# Nanobody mutations at the RspR interface

The target was the HTH-type transcriptional repressor RspR from Actinomycetes.

Target sequence: MADPGTQPTARADVTAHIRTAILNGEFAPHQRLIEADLTDQFGASRAAVRTALLTLSGEGLIERLPNRGARVRAISVEEAVEIVEVRVRLESLVARKAAEAVTDEEAAELEELRERIQSAVAASDLGTYAATHQELDRTVRRISRHATATQLLERLQAQSARHQFRLGFLPGRAATSAPEHIAIIDAIIARDPDAAEAATRAHLEGVLTLLRTLG

Starting nanobody, numbered sequentially: QVQLQESGGGLEQAGDSLRLSCAASGLISGGNGMGWFRQAPGKEREFVAYIDTVDGGTYYTNSVKGRFTISRDNAKNTVYLQMNSLKPEDTAVYYCARLVPTEYGGYNDEKSYWGQGTQVTVSS

Backbone model:
């Protein structure tokens, strides 16, 4: 039973805390996660932890074990490459759908994001660039109105997030990728589905090339 | 509650060396990644170096590569930045940070942990 007076971690908060621990390496690849330890560590109910582990399993970040345990999935560079190969197809579909569906208000949102990308790169502001890129991904998926692809992409992106995080620190990465993101934005604003698909494919093929250098 | 405290800043001559330290308290042990950023007057905070504690990789911005080395002492829960061949352009407040990755593969400055900064001044 949750105790509102002591502010036990809510179910969504527990899930987010465990996800963060996995992504930042606090919970190492292959590490066994035990419900009792997690309830103690996060000050949460057993039901909240159990639900969080189910959610994270559905996201592909952990695997459940037969005896009420779980283990952090180790996602190799090779698996990350396979994930991005699938993402090329799904993200290209999403970009095409976004170009077909974009409203004038949504185009204005994309224009604002384009300006923020340009400013962040000019200022060498990696943090703002990373946050704006994340917002761009979410925005394009929302505009596409393609719930199935969005759900699949969120799962796939979470699994490859750690490798993507590493790519962000490669020298010159933001300067190289910013024009690629702008090309996607411009194609969607122009309502050109073929261009949106092509720009997205070109960008992600570049991601694949870089990702292979980590393996 | 995570707290980061930088130390080791000071006034140096061009060509000198300086070592910054970042002591962390309240961190959950394990695979923390830590980085150094710097902010010169009137400029945005910029990335300097990052050490990934899961795979041990180190990353540097181009202007410091070959001159600066990031390292970690797990026993002391401390991250270091060895700055060799200092230049006047290195003058800045240096911040250490523990970045919190998102499920999208980026990070959010507001959800990350930052130290209060230490001044490094390099005269010509």

All structures and binding outcomes here were computed, and none has been measured.

## CDR3 and neighbouring loops

The starting nanobody served as the template for Y107K. Its Y107 lay against target G127, F165 and F169 and hydrogen-bonded to the G127 backbone. All told, the variant was predicted to bind more weakly. It could not be placed reliably, and lysine probably made a poor substitute for a ring beside two phenylalanines.

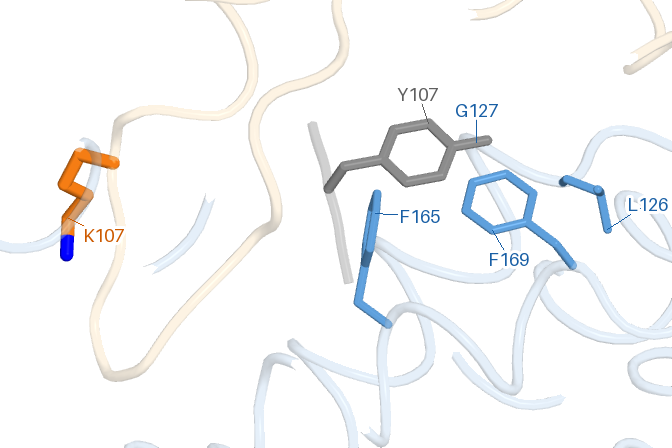
Y107K overlaid on the earlier pose near target G127, F165 and F169, with the old side chain gray, the new orange and target residues blue. Throughout, dashed lines are the polar contacts of just the one model drawn; the text goes by what most predictions agree on, which may be fewer bonds.

Next came Y59R+G105A. Binder Y59 hydrogen-bonded to target R166 and touched F169 and L170, while G105 paired backbones with target F165. Together, the mutations appeared to disfavor predicted binding strongly. No dependable pose emerged. Repulsion from R166 or crowding by the added methyl could have been responsible.

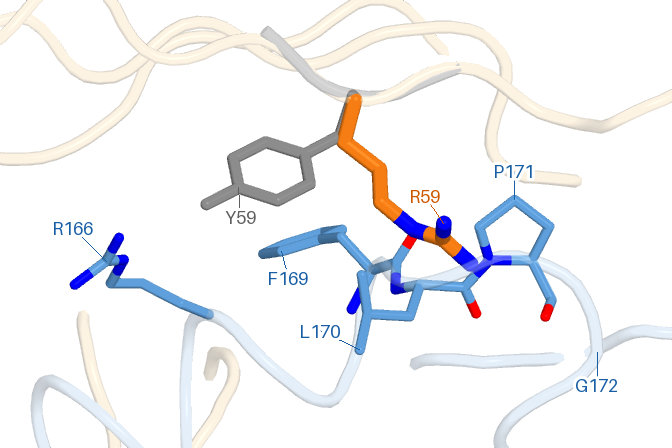
Y59R overlaid near target R166, F169 and L170.

V54N+T102H replaced a valine resting on target P29 and a threonine hydrogen-bonded to target Q134. Introducing the pair greatly decreased predicted affinity. The complex became uncertain, and I could not separate the loss of a nonpolar contact from the loss of threonine's compact fit.

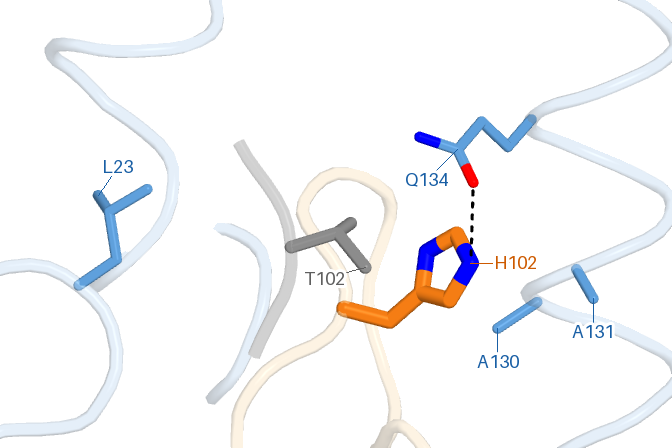
T102H near target A130 and Q134.

P101F changed a proline nestled against target L23, N24 and F165. It seemed to diminish modelled affinity. No convincing arrangement was found, perhaps because the ring was too large for the site.

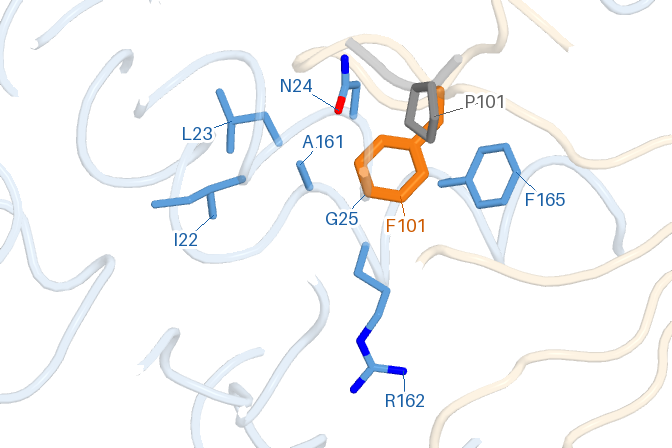
P101F near target L23, N24 and F165.

L99I moved the branch point of a side chain touching target F165 and F169. It left the predicted hold looser than the template's. Isoleucine kept both contacts, but the pose shifted: binder D55 gained a salt bridge to target R162, while binder T102 lost its hydrogen bond to Q134 and F47 left target L126. Leucine's shape apparently helped seat the binder.

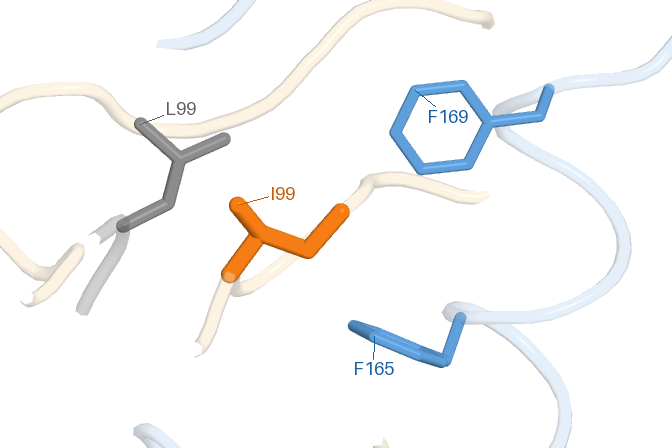
L99I beside target F165 and F169.

I28L+T102P altered a CDR1 contact with target E26 and the threonine bonded to target Q134. Overall, this design was predicted to bind more weakly. Its placement was unresolved. Proline could not supply threonine's hydrogen bond, although I28L may also have contributed.

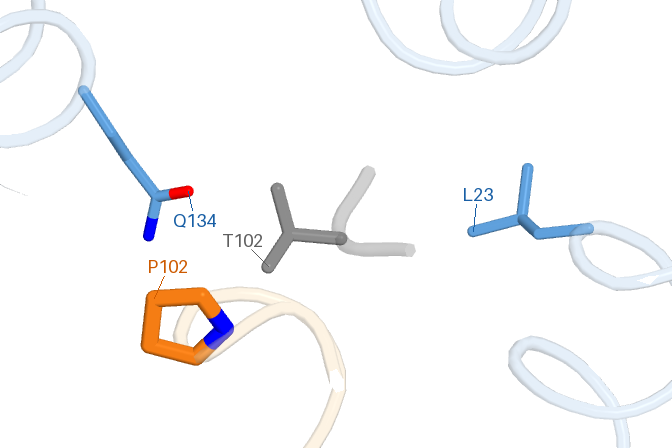
T102P overlaid near target L23 and Q134.

P101R returned to the proline beside target L23, N24 and F165. Taken on its own, it appeared to disfavor computed binding severely. The pose was unreliable, plausibly because a long cation suited neither this partly nonpolar site nor nearby target R162.

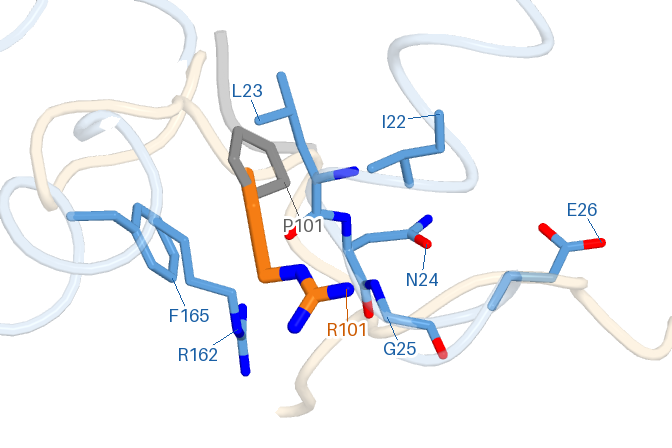
P101R overlaid near target L23, R162 and F165.

R98N+Y107F replaced an arginine grazing target N24 and E26 and the tyrosine bonded to the target G127 backbone. Introducing both sharply decreased predicted affinity. There was no trustworthy pose, and either the missing hydroxyl or the missing charge near E26 could have mattered.

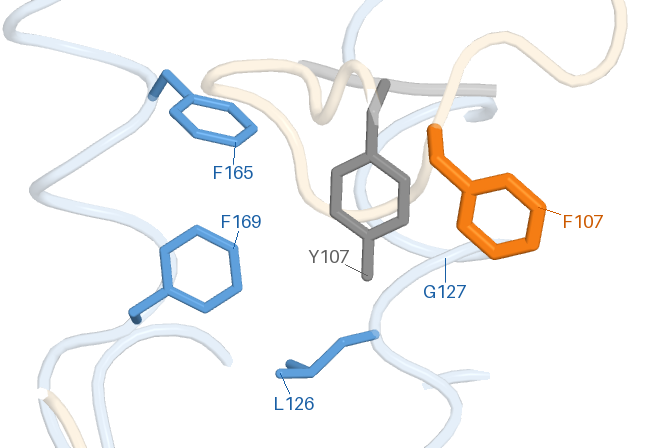
Y107F overlaid near target G127, F165 and F169.

P101I put a branched aliphatic residue where proline met target L23, N24 and F165. It seemed to enhance predicted affinity, and the design became the template. Isoleucine steadily touched only F165, so the contacts did not explain the gain. A moderate nonpolar side chain may have fitted where larger ones could not.

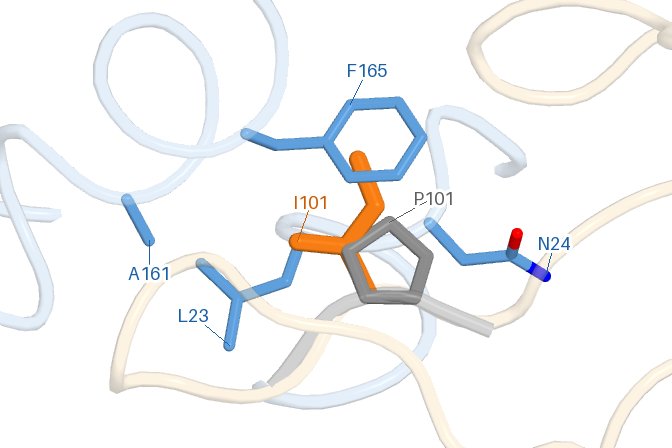
P101I near target L23, N24 and F165.

I101W+G105F enlarged two residues that met target F165, through side chain and backbone respectively. The pair left the modelled hold far looser. No reliable complex formed. Crowding seemed likely, though neither mutation was isolated.

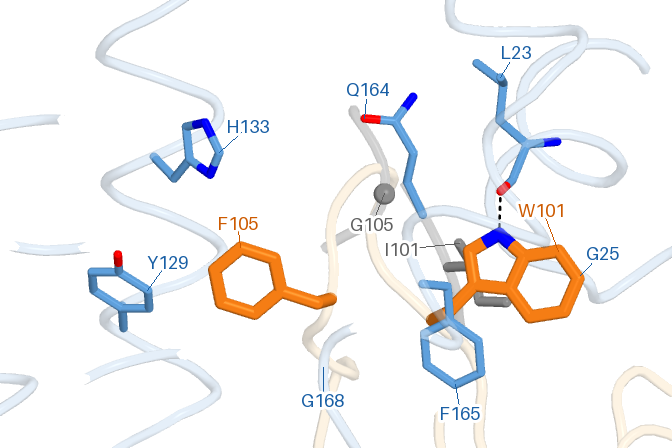
I101W+G105F near target L23, Q164 and F165.

## Contacts across the three CDRs

G57A added a methyl to a CDR2 position with no steady target contact. All told, the variant was predicted to bind more strongly, and it was carried forward. Alanine only brushed target R166. However, binder I101 gained contacts with target L23 and N24, including a backbone hydrogen bond to N24, while V54 left target P29 and R162. The benefit was probably indirect, perhaps from a stiffer loop.

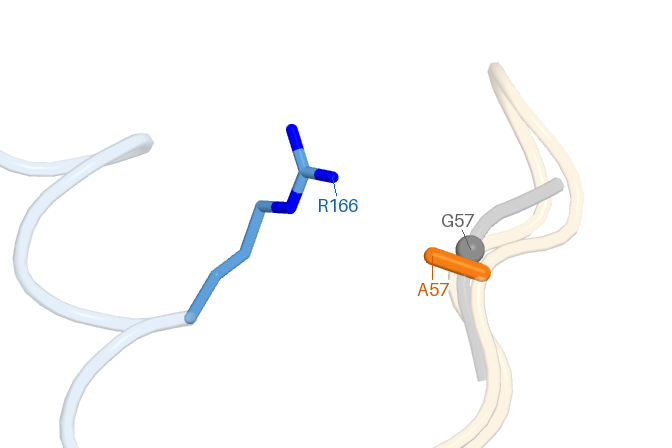
G57A beside target R166.

E103V removed the charge from a CDR3 residue lying against target A158. By itself, it appeared to disfavor predicted binding. Valine touched target L23, Q157 and A158, but binder I101 lost its L23 contact and its hydrogen bond to N24. Glutamate probably better suited a site near target R19.

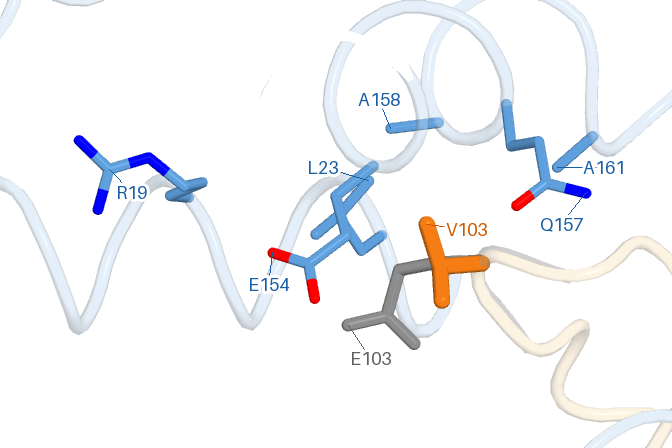
E103V near target R19, L23, Q157 and A158.

I28N+N32G changed CDR1, where I28 touched target E26 and N32 hydrogen-bonded to target L23, N24 and R162. Introducing the pair increased predicted affinity, making this the template. N28 merely skimmed target E26 and Q41, G32 skimmed N24 and E26, and binder V54 regained target R162. The lost hydrogen bonds made this hard to explain, and neither mutation could be credited alone.

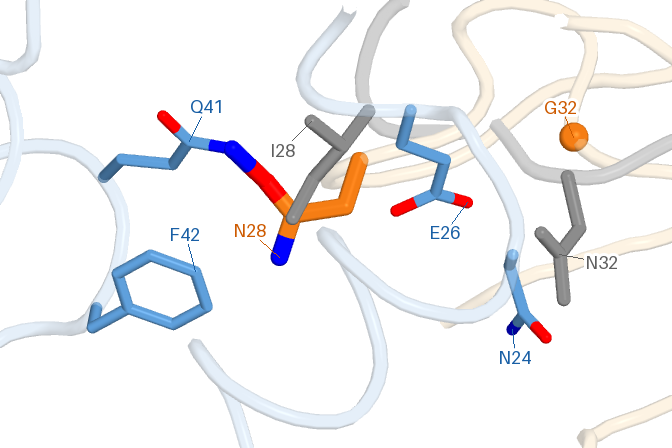
I28N+N32G near target N24, E26 and Q41, with the old binder laid onto the new pose.

Y50F+Y59E changed two tyrosines: Y50 lay on target F165 and F169, and Y59 touched R166, F169 and L170, hydrogen-bonding to R166. The combination seemed to diminish modelled affinity. F50 kept its contacts and added R166, whereas E59 retained only F169, and binder R98 lost a salt bridge to target E26. Losing the Y59 ring was a plausible cause, shared with the Y59R design but never isolated.

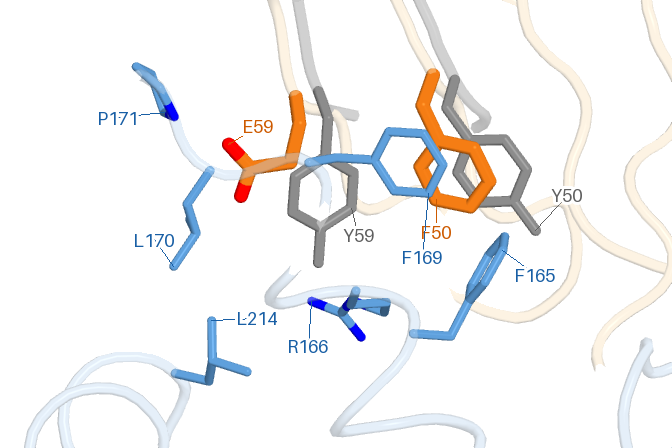
Y50F+Y59E near target F165, R166, F169 and L170.

T53S+D109S replaced a threonine hydrogen-bonded to the target N24 backbone and an aspartate close to target D125. The pair left the predicted hold tighter, and both were kept. S53 preserved the bond, and S109 lightly touched target G127. Relief of charge repulsion was the likeliest reason, although T53S may have helped.

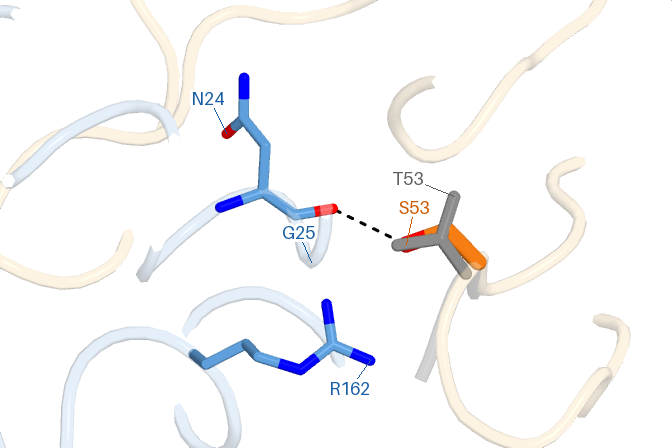
T53S near target N24, G25 and R162.

## The CDR3 tip

Y104F removed the hydroxyl from a ring lying against target Q134, D137 and Q157. All told, the variant was predicted to bind more weakly. Phenylalanine kept those contacts and added R138, so lost packing was no explanation. The hydroxyl may simply have suited these polar surroundings.

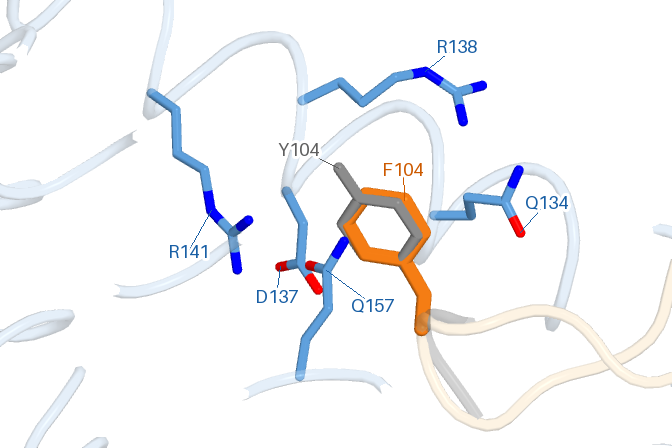
Y104F near target Q134, D137, R138 and Q157.

Y104V took the whole ring away from the same target residues. Taken alone, it appeared to disfavor computed binding heavily. The binder could not be placed with confidence, suggesting that the ring's reach mattered even more than its hydroxyl.

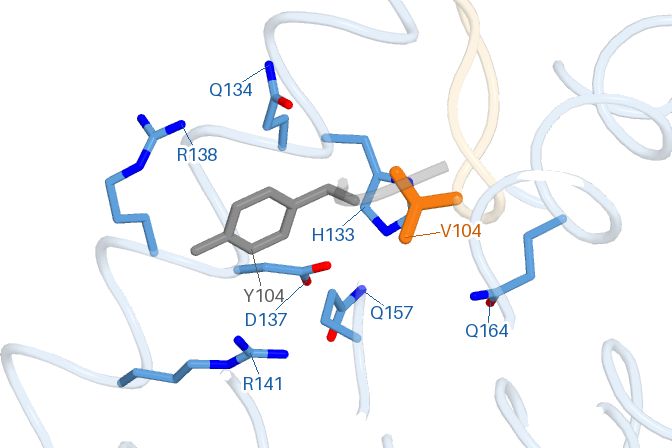
Y104V overlaid near target Q134, D137 and Q157.

E103Y replaced a glutamate that, in this template, touched target A158 and formed a salt bridge with R19. Introducing it greatly decreased predicted affinity. Tyrosine reached target L23, E154, Q157 and A158, but the pose shifted, separating binder F47 from target L126 and breaking the S53 bond to N24. As with valine, added contacts apparently did not compensate for the missing charge.

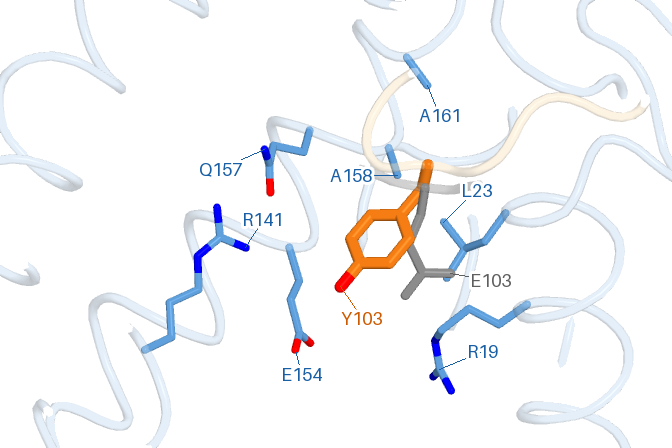
E103Y near target R19, L23, E154 and A158.

## What RspR wants from a binder

The best design carried I28N+N32G+T53S+G57A+P101I+D109S. It had a confidently modelled interface and was predicted to bind far better than the starting nanobody.

Final sequence: QVQLQESGGGLEQAGDSLRLSCAASGLNSGGGGMGWFRQAPGKEREFVAYIDSVDGATYYTNSVKGRFTISRDNAKNTVYLQMNSLKPEDTAVYYCARLVITEYGGYNSEKSYWGQGTQVTVSS

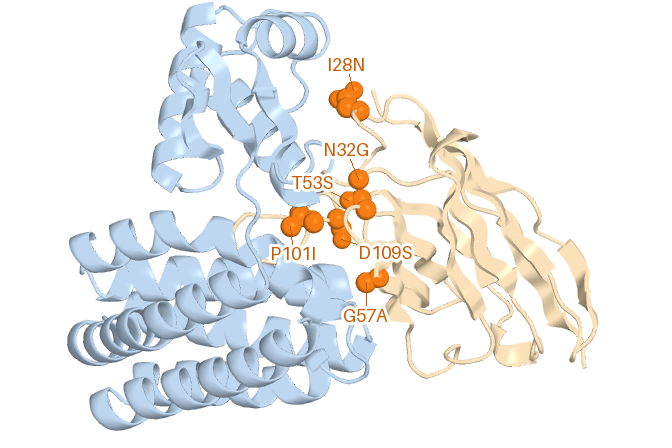
The final complex, with target pale blue, binder pale orange and side chains that differ from the start as orange spheres.

The predictions favored covering target F165 and F169 with aromatic and aliphatic side chains: binder F47, Y50, Y59, L99, I101 and Y107. Position 101 suited isoleucine better than proline, phenylalanine or arginine, and position 99 suited leucine.

Around that patch, the favored design met the target's arginines with acids, pairing binder D52 with R162, D55 with R166 and E103 with R19, while binder R98 answered target E26. Tyrosine was preferred at 104. Binder T102 bonded to target Q134 and G105 to the F165 backbone, though both were changed only alongside other mutations. Small residues at 32, 53 and 57 and a neutral one at 109 accompanied the predicted gains.

The predictions argued against bulky or positive side chains at 101, nonpolar or aromatic replacements for E103, and giving up the interface tyrosines. Extra contacts were a poor guide, especially when the pose shifted to make them.